Substitutions in a nanobody against a Fusobacterium DUF4325 protein

The target is a DUF4325 domain-containing protein from Fusobacterium, possibly a single domain of it.

Target sequence: MKIKVFEIIGGQFAVSAEKGKTLYDSIVKNISLGEIPIILDFEGIEMTISTFFNLAYGELFKDYTEEEVEKLVKFENAKEISLSQIKQVKINALKLYRRGVD

Starting nanobody, numbered sequentially along the chain: QVQLQESGGGVVGPGGSLRLACAFSGRLSSIFRAAWFRQTPGEERDFVAAIIIQDGITSYGDFVEGRFTITRDNAKNTVNLQMNFLKPEDTADYYCAARNSPVGGGRYRYWGQGTQVTVSS

In silico complex, binder last:
């Protein structure tokens, strides 16, 4: 399932927690429907911040392993700065959330 | 209310195999994600394996190293763990757990009572 991030957040600036939560909710909805893998298309996005990705992507590691998230979510057309933010958000989330404890 | 019951535990020598089963009181289609955990006395619970029931997507704890396979059996209403090349370090109580939602805040709603696996020389 391809999701145009520009359409989901309503613009070119992925620079808030609220927009991150909006994208997260769309990702979870598609997971529940079996519309996977979910391809996040960043075409038209001009700026992202780590706070956006913490909510949109990092929160998934509460409920899924790294292996599962890699199978569930793919990125397309993201700028190098956004890919760097995604990578660091994943690293931090894996340190914060213990998979399979409680 | 879903009830989970593990079976298939026992004593085996190093390099041996065991097959664990987790039986569900309801239909497997009402479960979103099932998992196996293990625990030794005085230690934290370790993640072993998980499966997303609808899609068949699996994942494994690092210590598994390709030795275990989680599967679902819709006809028998079970989630199974095939354990091969068992080591003494695999000795633990094994628990199945499940949640019926794509998200759970890092928690599983349903837990079994556990089945003991002992790997001894």
């Amino acid at each position: 399932m391809k999701i145009k991030v520009f359409e989901i957040i309503g613009g070119q600036f992925a620079v808030s927690a609220e927009k991150g939560k909006t994208l997260y909710d769309s990702i979870v909805k598609n997971i529940s429907l079996g519309e996977i893998p979910i391809i996040l298309d960043f075409e038209g996005i001009e700026m992202t911040i780590s706070t956006f990705f913490n909510l949109a992507y990092g929160e998934l590691f509460k409920d899924y392993t790294e292996e599962e998230v890699e199978k569930l979510v793919k990125f397309e057309n993201a700028k190098e700065i956004s890919l760097s933010q995604i990578k660091q958000v994943k690293i931090n989330a894996l340190k914060l959330y213990r998979r399979g404890v409680d | 209310q879903v009830q989970l019951q593990e079976s298939g535990g026992g004593v085996v020598g190093p390099g041996g195999s065991l097959r664990l089963a987790c039986a569900f009181s309801g239909r497997l289609s009402s479960i979103f994600r099932a998992a196996w955990f293990r625990q030794t006395p005085g230690e934290e619970r370790d993640f072993v394996a998980a499966i997303i029931i609808q899609d068949g997507i699996t994942s494994y704890g690092d210590f598994v190293e390709g030795r275990f396979t989680i599967t679902r059996d819709n006809a028998k209403n079970t989630v199974n763990l095939q354990m091969n090349f068992l080591k003494p370090e695999d000795t633990a109580d094994y628990y199945c757990a499940a949640r019926n939602s794509p998200v759970g805040g890092g928690r599983y709603r349903y837990w079994g009572q556990g089945t003991q696996v002992t790997v001894s020389s």

All the structures and binding effects here come from computation, and none from measurement.

1. Think of G105N, in CDR3, as a neutral substitution for predicted binding. The binder's Gly105 hydrogen-bonds through its backbone to the target's Asp63, and Asn105 does the same. A main-chain bond needs no particular side chain, which probably explains the tie. The starting design remains the running best.

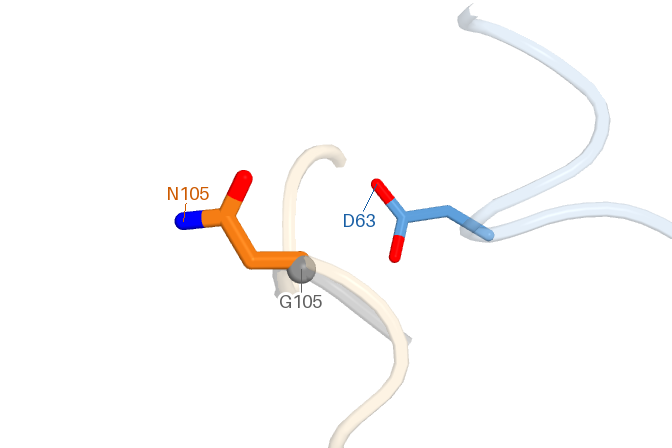
G105N beside the target's Asp63, with the old side chain gray, the new one orange and target residues blue. Each close-up shows one of several predicted models, with close polar atoms joined by dashes; the text goes by what most predictions agree on, which may be fewer bonds.

2. Predicted affinity for the G105P variant goes down sharply. The backbone bond to the target's Asp63 gives way to a model with no reliable placement for the binder. Proline has no amide hydrogen to donate and restricts the shape of a loop, and either could explain why it fares so differently from asparagine. It is not kept.

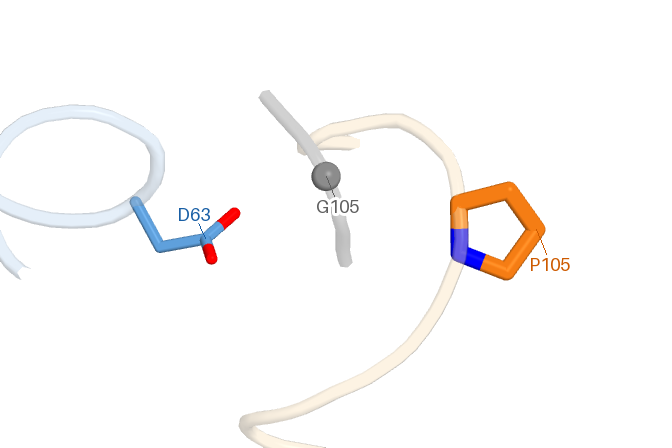
G105P near the target's Asp63, with the variant overlaid on the earlier pose.

3. Combining F32G in CDR1 with V103H and G105T in CDR3 gives a large predicted affinity loss. In the running best, Phe32 rests against the target's Ile31 and Tyr64, Val103 touches the target's Val28, and Gly105 bonds to its Asp63. The variant's binding mode is uncertain. Removing an aromatic ring and putting a polar group at a hydrophobic contact are both plausible costs, but this trial cannot separate them. All three substitutions are dropped.

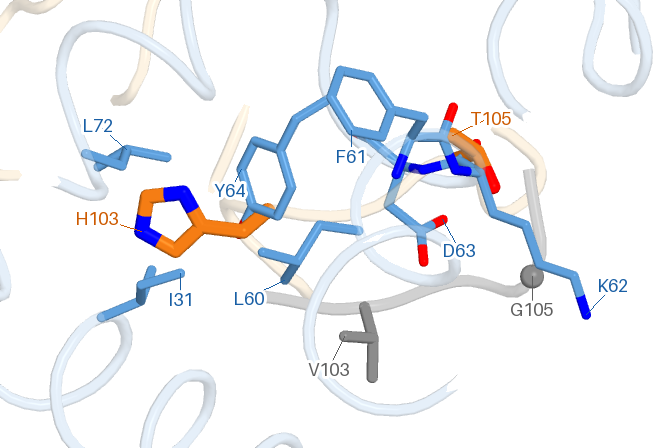
G105T and V103H overlaid on the earlier pose, among target residues including Ile31, Lys62, Asp63 and Tyr64.

4. Carrying F32L, D55G and V103P, the binder is predicted to bind far worse than the running best. Leu32 still reaches the target's Ile31 but misses Tyr64, Gly55 in CDR2 only grazes the Ile36 that Asp55 lay against, and Pro103 makes no lasting contact. The binder's Phe47 and Ser59 also let go of the target's Thr65. New contacts from Ile57 to the target's Leu72 and from Ser59 to its Glu68 apparently cannot make up for these scattered losses, and the set is discarded.

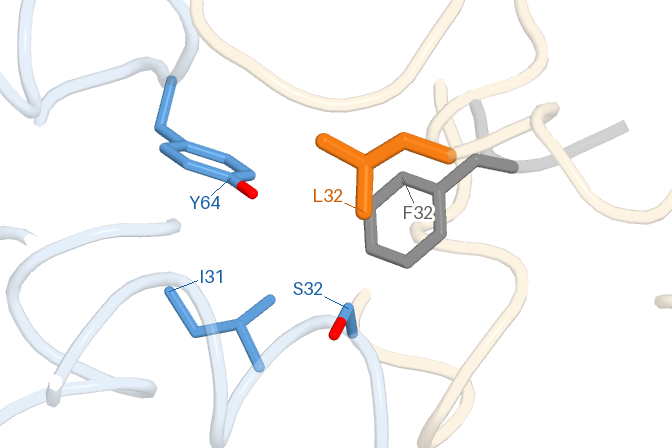
F32L beside the target's Ile31, Ser32 and Tyr64.

5. For S59R, in CDR2, the predicted verdict is a badly impaired binder. Ser59 hydrogen-bonds to the target's Thr65 and sits against Thr65, Glu67 and Glu68, whereas the arginine variant cannot be docked with confidence. A positive charge looks attractive next to glutamates, but the likely lesson is that this spot needs a compact hydroxyl side chain. Serine stays.

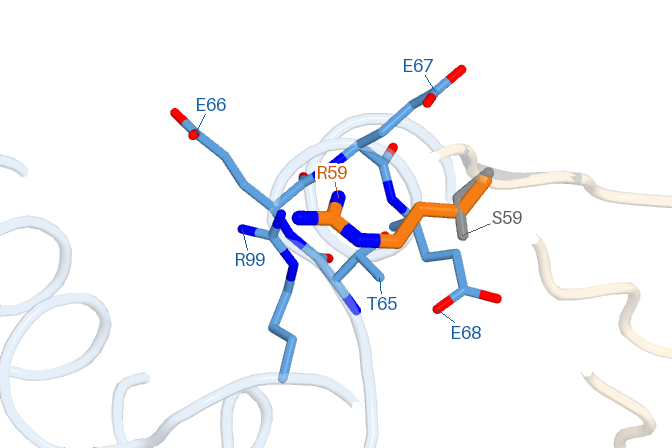
S59R overlaid on the earlier pose, near the target's Thr65, Glu66, Glu67, Glu68 and Arg99.

6. With F32V, R33K and I52V together, the binder's modelled hold on the target is much looser. All three original residues touch the target's Tyr64. Arg33 in CDR1 also forms a salt bridge with the target's Glu68, and Ile52 in CDR2 touches its Leu72. No dependable pose emerges for the variant. Shrinking several side chains around one tyrosine may leave it poorly enclosed, though no single substitution can be blamed. The running best is unchanged.

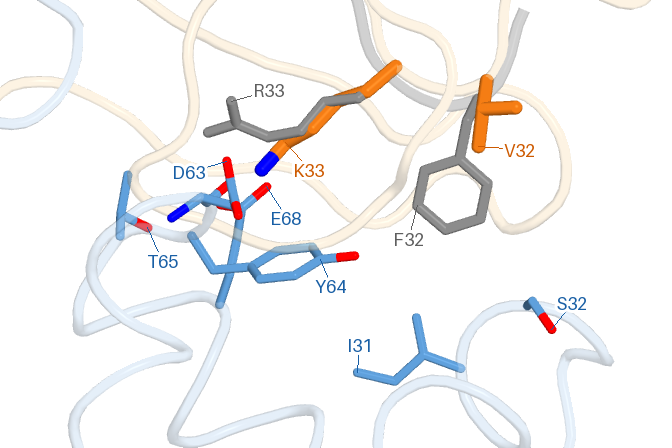
R33K and F32V overlaid on the earlier pose, near target residues including Ile31, Asp63, Tyr64 and Glu68.

7. Think of F32H as an upgrade to predicted binding. Phe32 only packs against the target's Ile31 and Tyr64, while His32 gives up Ile31 and both packs against Tyr64 and hydrogen-bonds to it. The binder's Ser59 also gains a hydrogen bond to the target's Glu68. Histidine probably suits a tyrosine partner because it keeps a flat ring while adding polar nitrogens. This variant becomes the running best.

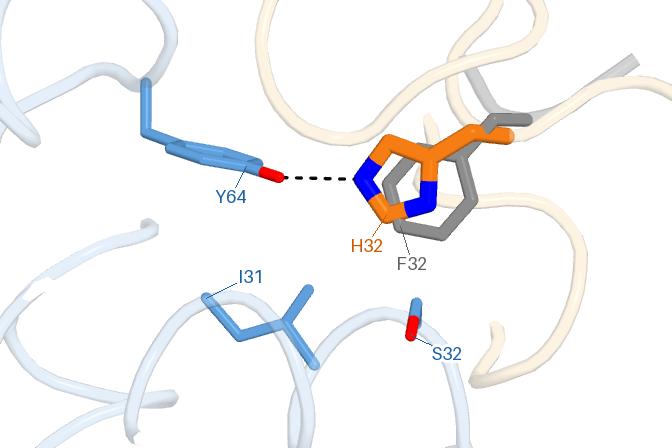
F32H beside the target's Ile31, Ser32 and Tyr64.

8. Predicted affinity for the D55S variant stays about the same. The binder's Asp55 lies against the target's Ile36, and so does Ser55. The negative charge seems to add little beside this hydrophobic neighbor. The running best keeps its aspartate.

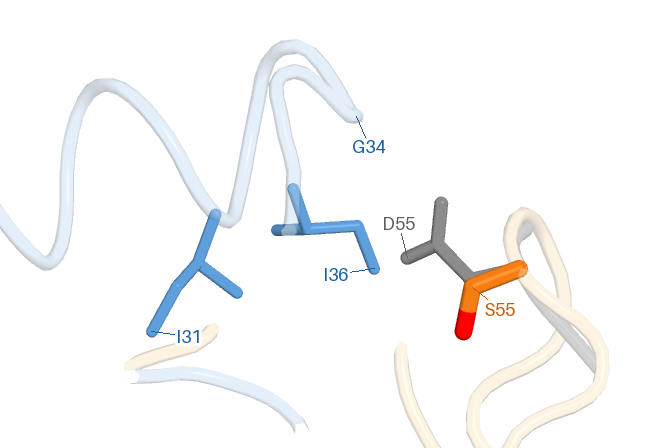
D55S near the target's Ile31, Gly34 and Ile36.

9. Making Q54Y in CDR2 along with R99L and R107K in CDR3 leads to a steep predicted affinity loss. Gln54 only brushes the target's Ile31 through Gly34, and Tyr54 settles against Gly34. Position 107 stays at the fringe of the target's Asp63 with either side chain. The binder's Arg99, however, packs on Asp63 and hydrogen-bonds to its backbone, and Leu99 has no stable contact at all. That is the leading suspect, even though the binder's Arg33 picks up a bond to the same backbone, but the trial does not isolate it. None of these is retained.

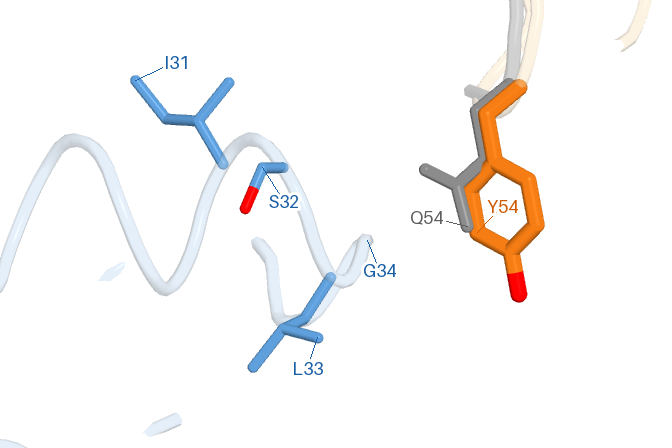
Q54Y beside the target's Ile31, Ser32, Leu33 and Gly34.

10. Carrying R99F alone, the binder is expected to bind far worse than the running best. The arginine's contacts with the target's Asp63 are replaced by an unresolved binding mode. Like leucine, phenylalanine offers neither a positive charge nor a side-chain hydrogen-bond donor, which suggests that this acidic site wants a polar partner. Arg99 stays.

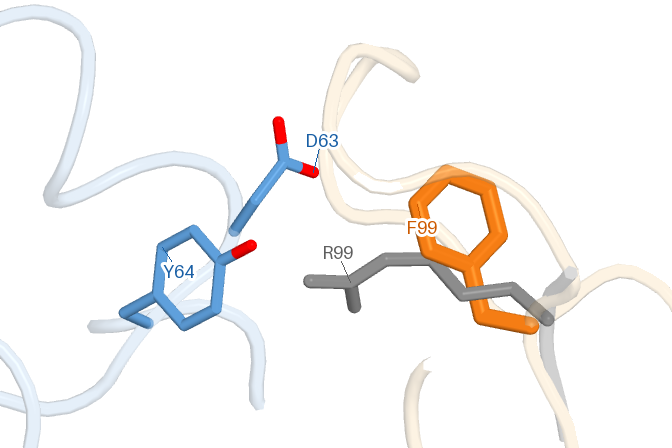
R99F overlaid on the earlier pose, next to the target's Asp63 and Tyr64.

11. For Q54I, D55S and I57V, all in CDR2, the predicted verdict is an improved binder. Ile54 packs against the target's Leu33 and Gly34, which glutamine only skimmed, and Ser55 keeps the Ile36 contact. Ile57 in the running best touches the target's Ile36, Lys71 and Leu72, while Val57 lies against Glu68 and Lys71. The binder's His32 also reaches the target's Ile31. Since D55S was neutral alone, the gain probably involves the other two. Hydrophobic packing on Leu33 is a reasonable guess, but neither substitution is tested separately. All three enter the running best.

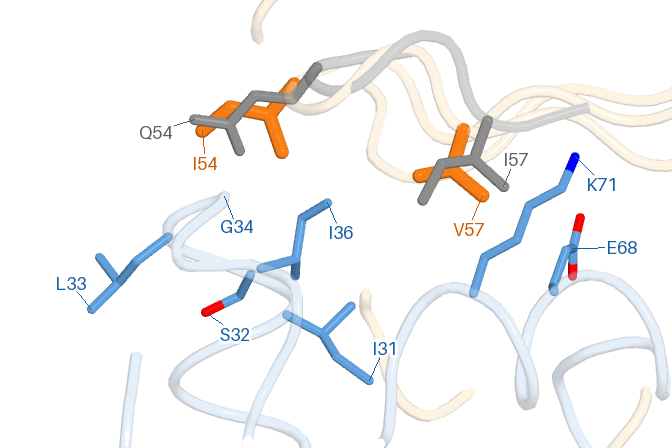
I57V and Q54I among target residues including Leu33, Gly34, Ile36, Glu68 and Lys71.

12. With S59K, G105N and the CDR3 substitution Y108R, the predicted hold on the target is much looser. Beforehand, Ser59 hydrogen-bonds to the target's Thr65 and Glu68, Gly105 bonds to its Asp63, and Tyr108 makes only glancing contact with its Asp102. Afterward, the complex cannot be modelled reliably. G105N was harmless in trial 1 and S59K resembles S59R, so suspicion falls on the lysine, although Y108R may contribute. The set is dropped.

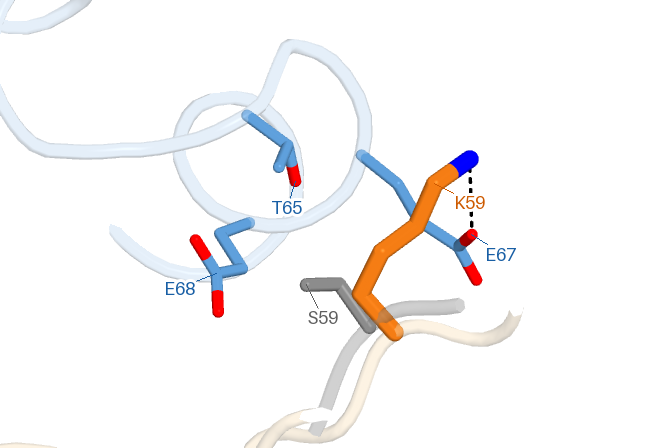
S59K beside the target's Thr65, Glu67 and Glu68.

13. Think of S59V as a major downgrade to predicted binding. Val59 packs on the target's Glu67, Glu68 and Lys71, but serine's hydrogen bonds to Thr65 and Glu68 are gone. The binder also appears to shift: its Ile52 leaves the target's Tyr64 and Leu72, and its Ile54 leaves Leu33. Meanwhile its framework residue Phe47 meets the target's Glu67 and Glu68, and its Arg33 bonds to the Asp63 backbone. Modest size is evidently not enough at position 59, and the hydroxyl probably helps hold CDR2 in register. Serine is kept.

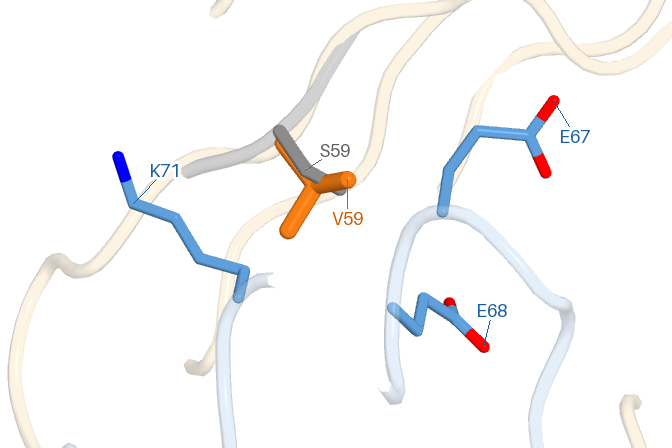
S59V near the target's Glu67, Glu68 and Lys71, with the old binder overlaid on the new pose.

14. Predicted affinity for the H32K variant falls steeply. His32 packs against the target's Ile31 and Tyr64 and hydrogen-bonds to the tyrosine, while the lysine variant finds no convincing pose. Lysine can donate hydrogen bonds too, so the likelier problem is a flexible, charged chain where a ring used to sit. Histidine remains.

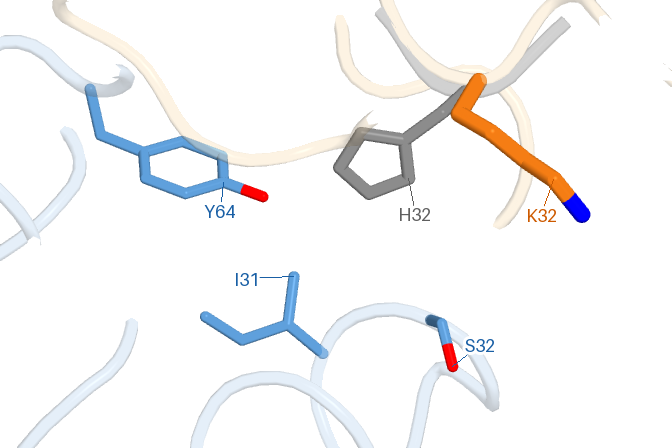
H32K overlaid on the earlier pose, beside the target's Ile31, Ser32 and Tyr64.

15. Combining H32N, V103Y and G105V gives a large predicted affinity loss. The substitutions replace the ring against the target's Tyr64, the valine that now touches its Tyr24 and Val28, and a glycine bonded to its Asp63. The resulting pose is too uncertain to read contacts from. Losing the ring or crowding CDR3 could each be responsible, and nothing is carried forward.

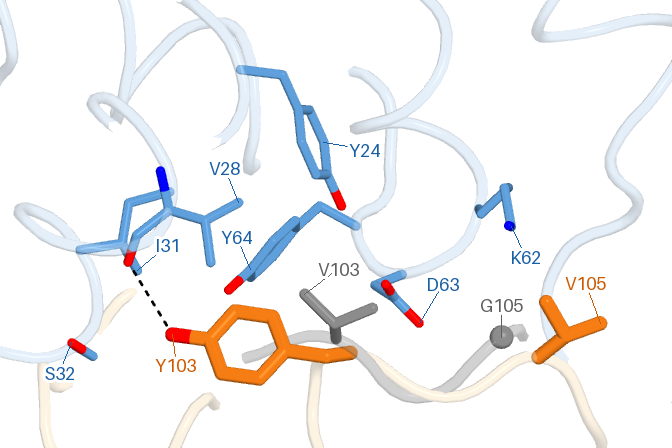
V103Y and G105V among target residues including Tyr24, Val28, Asp63 and Tyr64.

16. Carrying R33K, the binder is predicted to bind better than the running best. Lys33 keeps the salt bridge with the target's Glu68 and trades arginine's packing on Tyr64 for a hydrogen bond to the Asp63 backbone. The binder's Arg99 also gains a salt bridge with Asp63. Arg33 reached that backbone in trials 9 and 13, so the bond alone is no guarantee. The slimmer lysine may simply let both basic residues sit well together. R33K is kept, and its result here suggests that the loss in trial 6 owed more to the accompanying substitutions or the different background.

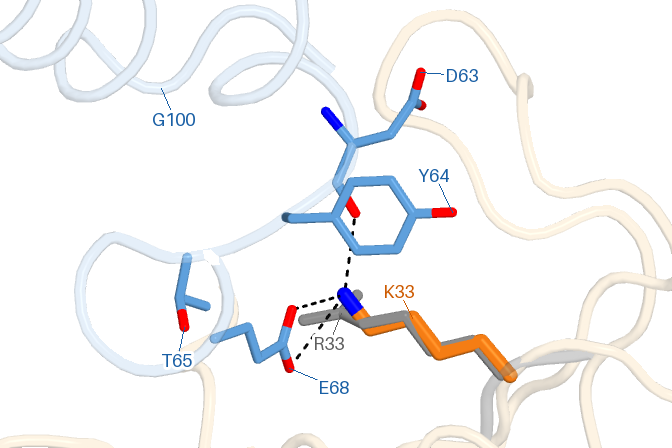
R33K among the target's Asp63, Tyr64, Thr65, Glu68 and Gly100.

The best design overall carries F32H, R33K, Q54I, D55S and I57V. It is predicted to bind far better than the starting nanobody, and its interface is modelled with confidence.

Final sequence: QVQLQESGGGVVGPGGSLRLACAFSGRLSSIHKAAWFRQTPGEERDFVAAIIIISGVTSYGDFVEGRFTITRDNAKNTVNLQMNFLKPEDTADYYCAARNSPVGGGRYRYWGQGTQVTVSS

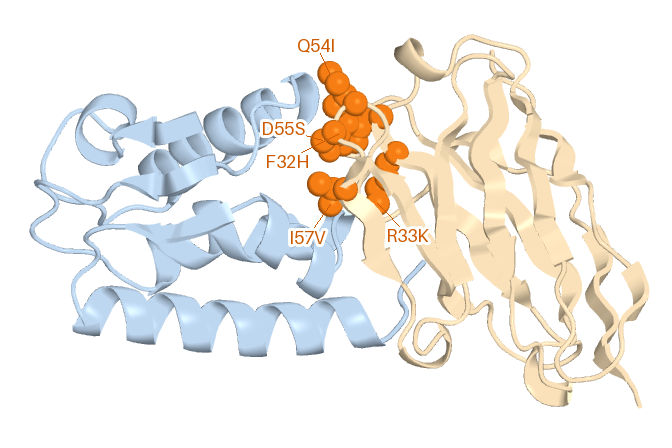
The whole final complex, with the target pale blue, the binder pale orange and side chains that differ from the start shown as orange spheres.

The predictions favor a binder built around the target's stretch from Asp63 to Glu68. Asp63 is served by the binder's Arg99 and the backbone of Gly104 to Gly106. Tyr64 is best met by a ring at binder position 32, with histidine preferred to phenylalanine, supported by Ile52 and Pro102. Glu68 pairs with a positive side chain at 33, where lysine does better than arginine, and Thr65 and Glu68 both favor the small hydroxyl of Ser59.

Around that center, the favored design sets the binder's Ile54 against the target's Leu33, Val57 against Glu68 and Lys71, and Val103 against Tyr24 and Val28, though none of these is tested alone. Binder position 55 accepts aspartate or serine, and 105 accepts glycine or asparagine. The models argue against proline at 105, lysine at 32, hydrophobic replacements for Arg99, and either a long basic side chain or valine at 59, however inviting the nearby glutamates look.